The target is a DUF523 domain-containing protein: MNQPGKKLVAVSHCVLNQNAVIHGWERASGAFPFAIELLKQGIAIIQLPCPEFITLGAARPPMTYEEYAQIPNYRKSCQELLQPILQQIQAYQEEGYDYLGMIGINESPNCSITGQRGVLMEEFFTMCEVCGISSDFFEVPVWYSEEHQENMTELLAQFLERE

The starting binder is a nanobody (VHH): QVQLVESGGGLVQAGGSLRLSCAASGRIDDSYNMAWFRRAPGKEREFVAAIRWSNGRTYYTDSVKGRFTISRDHAKNTVSLQMNSLRPEDTAVYYCAAYSLRGGSDDGSVSWGQGTRVTVSA

Modelled complex:
Amino acid sequence: MNQPGKKLVAVSHCVLNQNAVIHGWERASGAFPFAIELLKQGIAIIQLPCPEFITLGAARPPMTYEEYAQIPNYRKSCQELLQPILQQIQAYQEEGYDYLGMIGINESPNCSITGQRGVLMEEFFTMCEVCGISSDFFEVPVWYSEEHQENMTELLAQFLERE
Amino acid sequence: QVQLVESGGGLVQAGGSLRLSCAASGRIDDSYNMAWFRRAPGKEREFVAAIRWSNGRTYYTDSVKGRFTISRDHAKNTVSLQMNSLRPEDTAVYYCAAYSLRGGSDDGSVSWGQGTRVTVSA
Repeated sequence: MNQPGKKLVAVSHCVLNQNAVIHGWERASGAFPFAIELLKQGIAIIQLPCPEFITLGAARPPMTYEEYAQIPNYRKSCQELLQPILQQIQAYQEEGYDYLGMIGINESPNCSITGQRGVLMEEFFTMCEVCGISSDFFEVPVWYSEEHQENMTELLAQFLERE
Repeated sequence: QVQLVESGGGLVQAGGSLRLSCAASGRIDDSYNMAWFRRAPGKEREFVAAIRWSNGRTYYTDSVKGRFTISRDHAKNTVSLQMNSLRPEDTAVYYCAAYSLRGGSDDGSVSWGQGTRVTVSA
């Protein structure tokens, strides 16, 4: 009989889909390799939508945090995209499932968590706080790519072992 | 949609107590979460406490645990924050927030009040 591990993470869109990033900034051919390790450990993944892609399309130019923050109604659009994500996470928490946290992208104008927090992440974590959802997180380092994985497995393990 | 009005702010000496209230206009149902945030002079807004409207489950930031109590009153459509053992570091504008997880036709954004000022003198 299969028993679910009852563990899940939320991830920025591009963790599972490098096709959505700025042209020429791809760091893997499809999903980041560490996503395969999450799945092998029985950790379910909730993928966030990409607000950059949805708002501006695949051929969009690079833009800064400030430029995104000034797009009319952009934060409201982020909140609307996040609502079904938060609904799922809270439902899991109410049933005692282990939401391990959010996996963001360091130095991203939307998905960075430390330093200048990205616009999407500002909305995500505010909504989490209002809903009593954990603010635990992992941030994909700027050096990480399919070709340069270094100690990523160890960094990820440290995050996953938190309670 | 939902409008929120805070009250109960004021000046209080360290060690004292204050009770904030937030009145919601509009429908608050079992899908709502209510919260208090605060912003100290020169600082970013920070989370203080939250409560699940339906079952009363509460969450607190570490610095206020044991001193602050969030509660709700279904009949009055209000959420309150009882603040005890106040410290000068608690000085801030306190904001009420509300968010419904239902989705669909509901507004997908957090609703915010205009804030009430709390000053804790040494």

The site is mostly helical. One stretch of the target, from Lys76 to Glu94, is rich in glutamines and charged residues. Another presents a largely nonpolar patch of Met127, Val130 and Cys131, bordered by Thr126 and Glu129. The binder meets them with its three CDR loops and part of its framework. All structures and binding outcomes here are computed, not measured. Each candidate is made from the working design, the best so far, and compared with it.

The binder's Tyr59 lies against the target's Gly132, Tyr99 rests on Met127 and Cys131, and the backbone of Arg102 hydrogen-bonds to Gln87. Does Y59R+Y99W+R102L disrupt association with the target?

Yes, association is predicted to be severely disrupted, and the starting design stays. No reliable bound arrangement emerges, and the loss cannot be assigned to any one mutation.

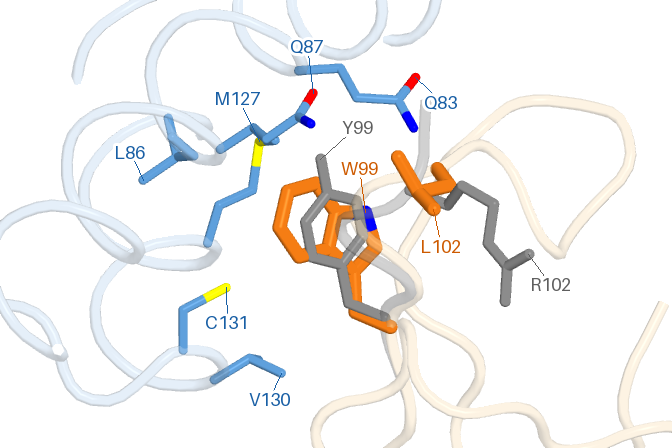
Y99W and R102L are shown near the target's Gln87, Met127 and Cys131, with old side chains gray, new ones orange and target residues blue. In every panel, a dashed line is a polar contact in that particular model; some don't hold up in repeat predictions, and the text doesn't count them.

In CDR1, Asn33 hydrogen-bonds to the target's Gln90 and sits against Val130 and Cys131. What is your best estimate: does N33P strengthen, weaken or preserve binding?

It weakens binding greatly, by this estimate, leaving no dependable model of the complex. Proline lacks asparagine's amide and restricts the backbone, either of which could unseat the loop.

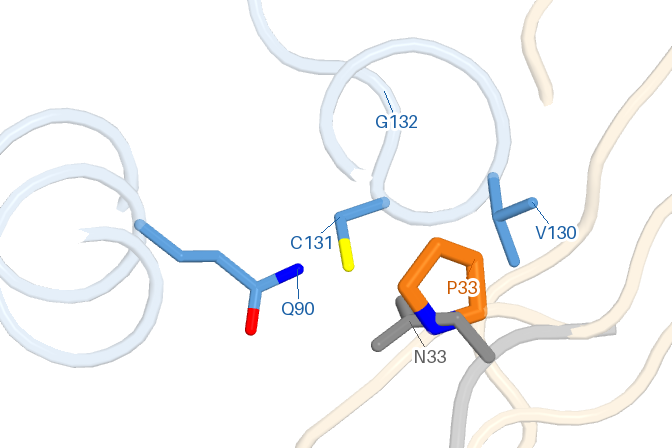
N33P is overlaid on the earlier pose beside the target's Gln90, Val130 and Cys131.

The binder's Leu101 nestles among the target's Leu86, Gln90 and Cys131, its backbone bonded to Gln87. Its Ala50 grazes the target's Glu129 and Val130, and its Gly103 grazes Gln83. If the working design acquires A50N+L101H+G103Y, which way does binding move?

Probably nowhere; the prediction stays about flat, and nothing is kept. Asn50 hydrogen-bonds to the target's Val130 backbone, His101 contacts Gln87 and bonds to Gln90, and Tyr103 finds no lasting partner. New polar contacts may offset the lost leucine packing.

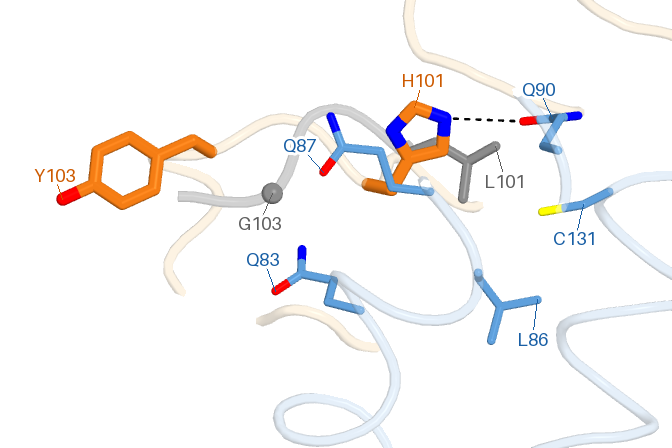
L101H and G103Y appear with the target's Leu86, Gln87 and Gln90.

Val110, in CDR3, only brushes the target's Gln79, Met127 and Val130. Does V110H disrupt association?

Yes, predicted association suffers badly, and the binder cannot be placed with confidence. A polar, rigid ring may fit poorly beside methionine and valine.

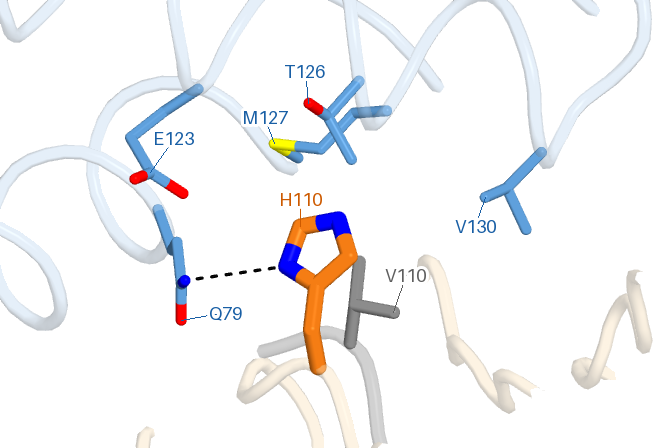
V110H is shown with the target's Gln79, Met127 and Val130.

Also in CDR3, Gly104 has no steady contact, while Gly108 skims the target's Gln79, Glu80 and Gln83. Would you expect G104S+G108S to strengthen, weaken or preserve binding?

It strengthens binding, by this estimate, and both serines join the working design. Ser104 still lacks a partner and Ser108 only skims the target's Lys76, Gln79 and Glu80, so contacts do not explain the gain. Replacing glycine may make the loop less floppy.

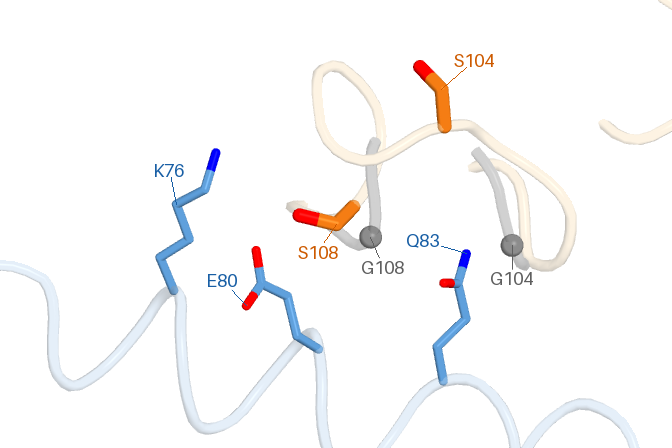
G104S and G108S appear with the target's Lys76, Glu80 and Gln83.

The binder's Asn33 and Tyr99 both lean on the target's Val130 and Cys131, with the tyrosine also reaching Met127. Its Ser105 lightly touches the target's Lys76 and Glu80. Supposing the working design gains N33Y+Y99N+S105N, where does binding go?

Sharply downward, most likely, with no trustworthy pose. Crowding at position 33 or a polar amide at 99 could disturb the nonpolar patch, but these effects are not separated.

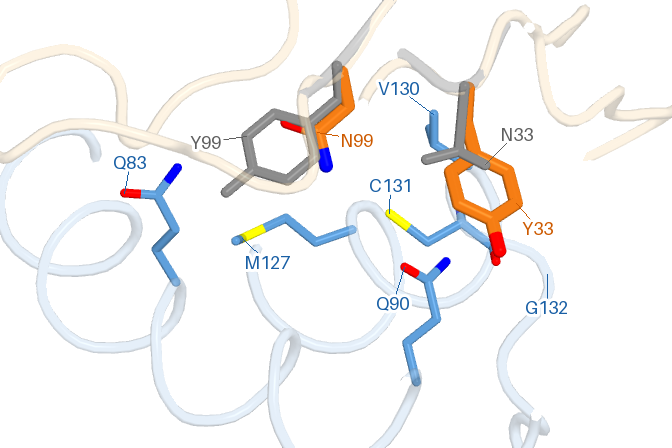
N33Y and Y99N are overlaid on the earlier pose near the target's Met127, Val130 and Cys131.

The backbones of the binder's Ser100 and Leu101 hydrogen-bond to the target's Gln83. The leucine also engages Leu86, Gln87, Gln90 and Cys131, while the binder's Ser105 remains peripheral. Does S100N+L101I+S105T disrupt association?

Yes, the predicted disruption is large, and no convincing complex forms. Isoleucine and threonine branch next to the backbone and might distort CDR3, though no single cause is established.

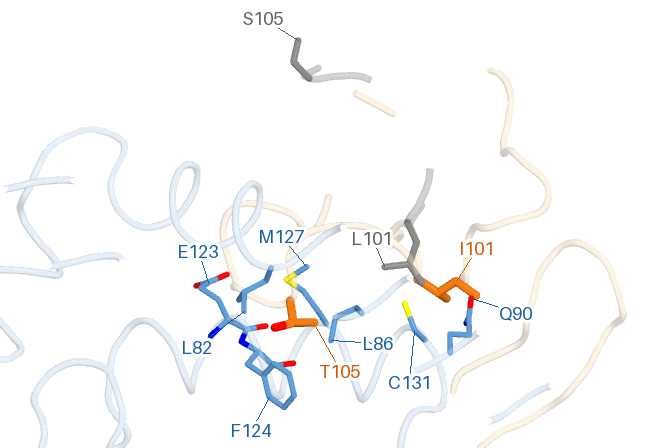
L101I and S105T are overlaid on the earlier pose with the target's Leu86, Gln90 and Cys131.

The binder's Asn33 rests on the target's Val130 and Cys131, and its Ser105 and Ser108 hover near Lys76 and Glu80. By your estimate, does N33S+S105Y+S108G strengthen, weaken or preserve binding?

It weakens predicted binding and is set aside. Ser33 keeps the target's Val130 but loses Cys131, Tyr105 holds no contact, and Gly108 just grazes Gln79 and Gln83. Reduced packing or a looser loop could be responsible.

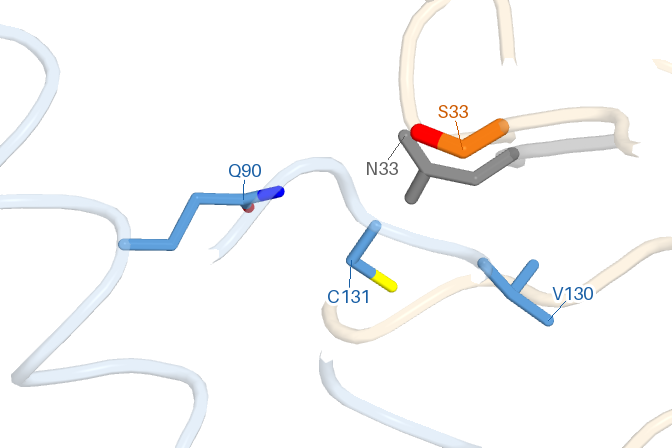
N33S is shown beside the target's Gln90, Val130 and Cys131.

The binder's Val110 barely reaches the target's Gln79, Thr126, Met127 and Val130. If the working design takes on V110L, which direction does binding move?

Upward, most likely, and the mutation is carried forward. Leu110 settles against all those residues, and its backbone hydrogen-bonds to Gln79. The binder's Asn33 also regains its bond to the target's Gln90. The longer side chain seems to close a gap while staying nonpolar.

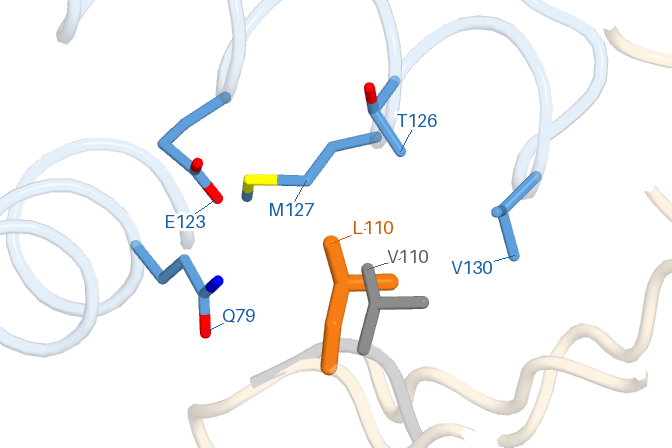
V110L appears among the target's Gln79, Thr126, Met127 and Val130.

With the binder's Leu110 now spanning the target's Gln79, Thr126, Met127 and Val130, does L110D disrupt association?

Yes, modelled association is heavily disrupted. Asp110 makes only a hydrogen bond to the target's Gln79, and the binder's Asn33 and Phe37 lose their links to Gln90 and Glu129. Some contacts form elsewhere, but they probably cannot repay the lost packing and the cost of a charge beside nonpolar residues.

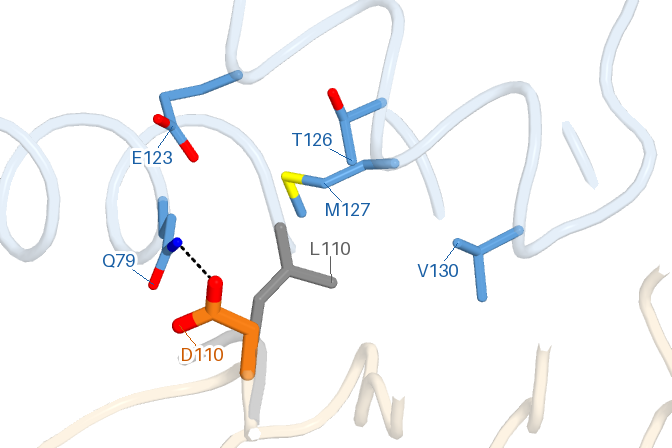
L110D is shown with the target's Gln79, Thr126, Met127 and Val130.

Ala50, in CDR2, sits on the target's Val130, and the binder's Ser100 backbone bonds to Gln83. Do you expect A50E+S100G to strengthen, weaken or preserve binding?

It weakens binding drastically, by this estimate, and the pose becomes uncertain. Glutamate may be too large or too negative near the target's Glu129 and Val130, and glycine may slacken CDR3.

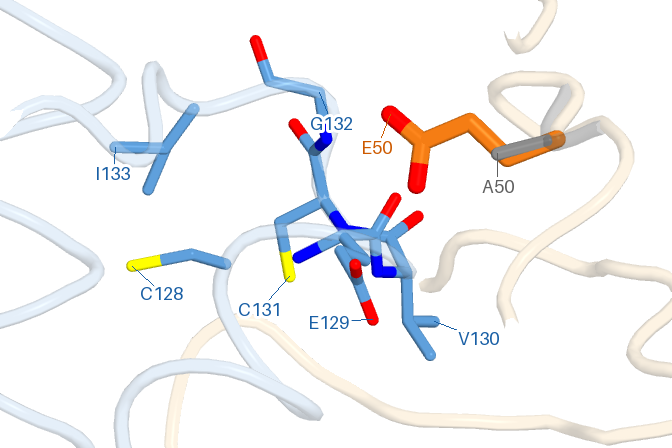
A50E is overlaid on the earlier pose by the target's Glu129, Val130 and Cys131.

The binder's Arg52 forms a salt bridge with the target's Glu94, which its Arg57 only brushes, and its Leu110 covers Gln79 and the nonpolar patch. Given R52N+R57K+L110H, which way does binding move?

Far downward, most likely. Asn52 and Lys57 make no steady contact, and His110 engages only the target's Gln79. Losing both the salt bridge and the leucine packing is a plausible cause, consistent with the earlier histidine at 110.

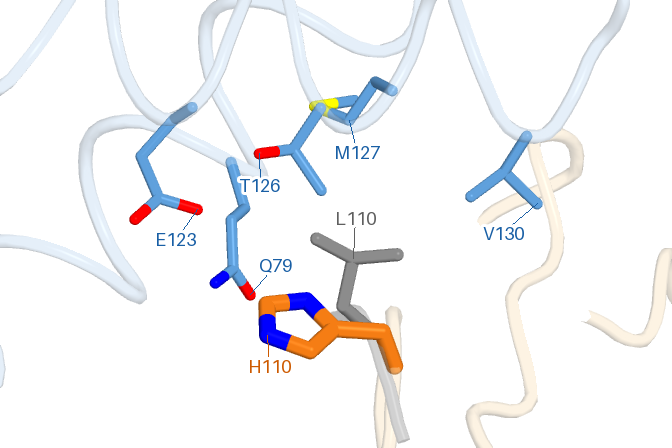
L110H appears beside the target's Gln79, Met127 and Val130.

The ring of the binder's Tyr99 lies against the target's Gln83, Met127 and Cys131. Does Y99A disrupt association?

No, association is predicted to be promoted, and alanine enters the working design. Ala99 touches the target's Val130, while the binder's Ser109 now packs against Gln79 and Gln83 and hydrogen-bonds to the latter. Despite its own contacts, the bulky ring may have kept the rest of the loop from settling.

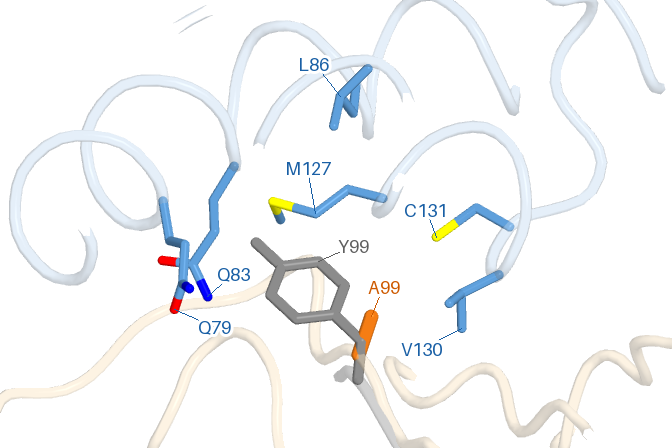
Y99A is shown with the target's Gln83, Met127, Val130 and Cys131.

The binder's Asn33 contacts the target's Gln90, Val130 and Cys131, its Ser100 backbone bonds to Gln83, and its Leu110 meets Gln79 and Thr126. What is your estimate for N33M+S100N+L110A: stronger, weaker or preserved binding?

Much weaker, by this estimate, with no reliable complex to inspect. Alanine probably gives up leucine's reach, and methionine cannot replace asparagine's hydrogen bonding, but each mutation's share is unknown.

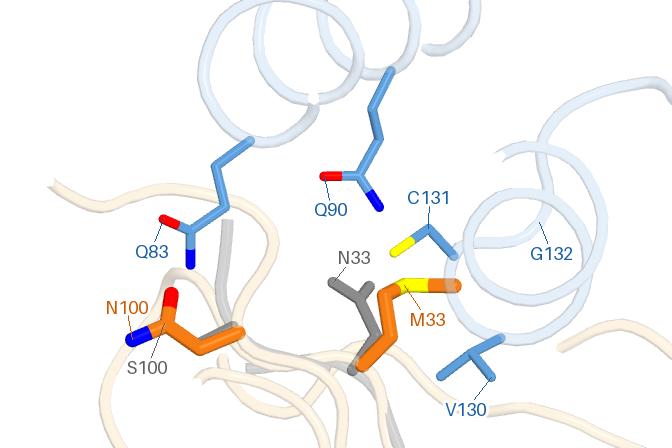
N33M and S100N are overlaid on the earlier pose near the target's Gln83, Gln90 and Val130.

The binder's Ser109 lies against the target's Gln79 and hydrogen-bonds to Gln83. If the working design acquires S109T, where does binding go?

Probably nowhere; the prediction is about level, so serine stays. Thr109 keeps those contacts and adds the target's Met127, but the binder's Arg52 and Leu110 lose packing on Glu94 and Thr126. The gain and losses may cancel.

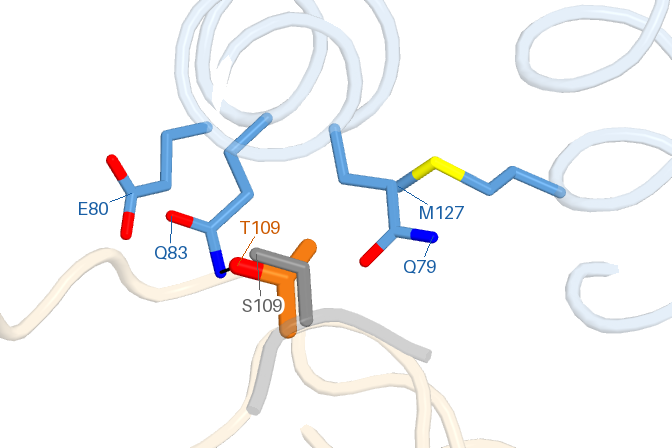
S109T appears with the target's Gln79, Gln83 and Met127.

The binder's Arg102 now makes only glancing contact with the target's Gln83 and Gln87. Does R102Y disrupt association?

No, predicted association is essentially unaffected, and the candidate is not adopted. Tyr102 lies against the target's Gln87, while the binder's Arg52 loses some packing and its Asn33 switches hydrogen-bond partner from Gln90 to the Val130 backbone. This looks like an even trade.

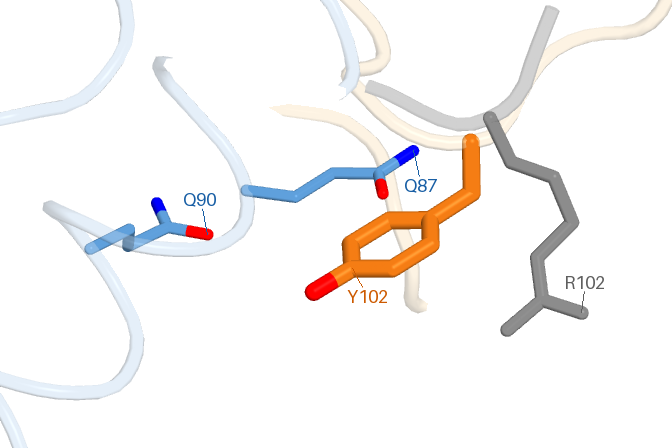
R102Y is shown near the target's Gln87 and Gln90.

The binder's Asn33 still bridges the target's Gln90, Val130 and Cys131, and its Leu110 still meets Gln79 and Thr126. Would you judge that N33S+L110V strengthens, weakens or preserves binding?

It weakens binding, by this estimate. Ser33 retains only the target's Val130, and Val110 shifts to Met127 and Val130 without the bond to Gln79. The binder's Arg52 also lets go of Gln90. The shorter side chains may leave these glutamines poorly held.

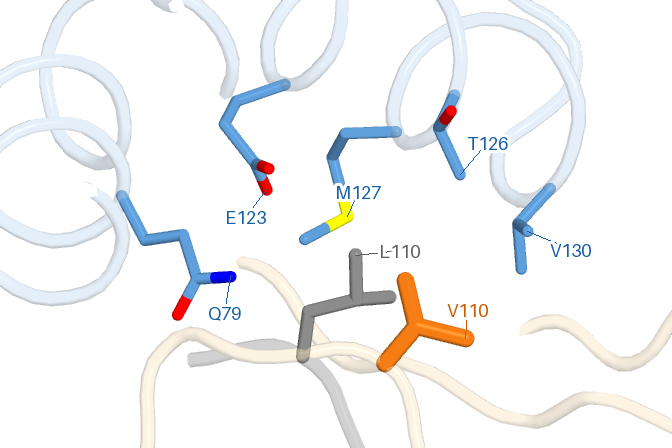
L110V appears among the target's Gln79, Thr126, Met127 and Val130.

The binder's Ala99 touches the target's Val130, its Ser100 backbone bonds to Gln83, and its Arg102 skims Gln83 and Gln87. Should the working design acquire A99L+S100N+R102Y, which direction does binding move?

Upward, most likely, and all three mutations are kept. Leu99 reaches the target's Met127 as well as Val130, Asn100 preserves the backbone bond, and Tyr102 rests on Gln87. The binder's Ser105 backbone gains a bond to Lys76, and its Asn33 trades Gln90 for the Val130 backbone. Leucine may fill space without tyrosine's bulk, but the gain belongs to the combination, since only R102Y is tested alone, with little effect.

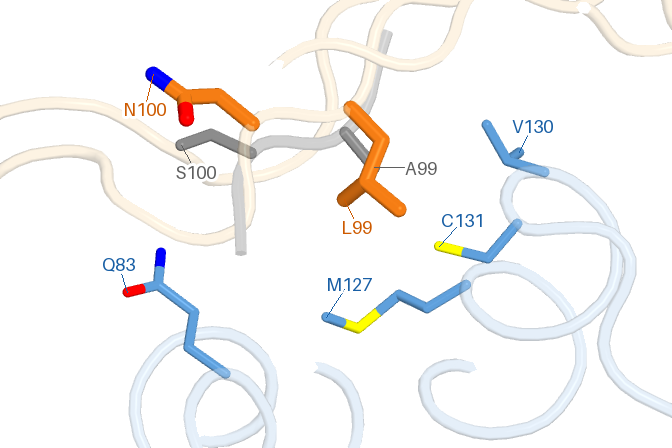
A99L and S100N are shown with the target's Gln83, Met127 and Val130.

The best design overall carries Y99L+S100N+R102Y+G104S+G108S+V110L. Its interface is confidently modelled, and it is predicted to bind far better than the start: QVQLVESGGGLVQAGGSLRLSCAASGRIDDSYNMAWFRRAPGKEREFVAAIRWSNGRTYYTDSVKGRFTISRDHAKNTVSLQMNSLRPEDTAVYYCAALNLYGSSDDSSLSWGQGTRVTVSA

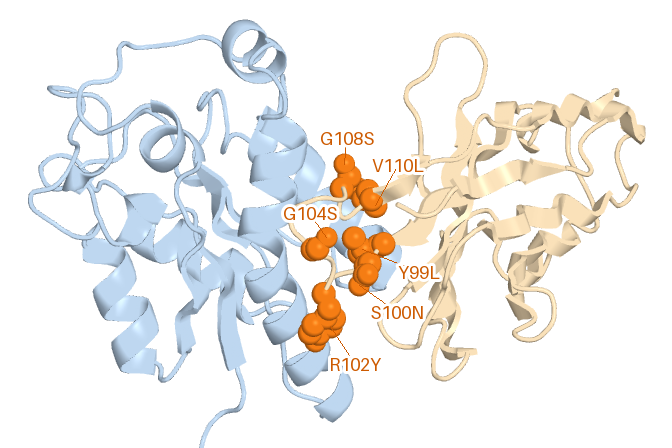
The whole final complex shows the target in pale blue and the binder in pale orange, with side chains that differ from the start as orange spheres.

Against this target, the predictions favor covering the patch around Met127 and Val130 with aliphatic side chains. Leucine does best at binder position 110, and designs with alanine or leucine at 99 outrank those with tyrosine. The binder's small Ala35 and Ala50 and aromatic Phe37, Phe47, Tyr59 and Trp112 complete the cover from the target's Thr126 to Gly132, though none is varied alone.

For polar contacts, the predictions favor keeping the binder's Asn33 as a hydrogen-bonding partner beside the patch and its Arg52 opposite the target's Glu94. CDR3 should offer its backbone to the target's Lys76, Gln79, Gln83 and Gln87, with binder Leu101 against Leu86, a small hydroxyl side chain at 109, and the serine pair at 104 and 108.

The clearest things to avoid are proline at binder position 33 and histidine or aspartate at 110. Other replacements of Asn33, glutamate at 50 and loss of Arg52 also accompany weaker predicted binding, though only in combination with other mutations.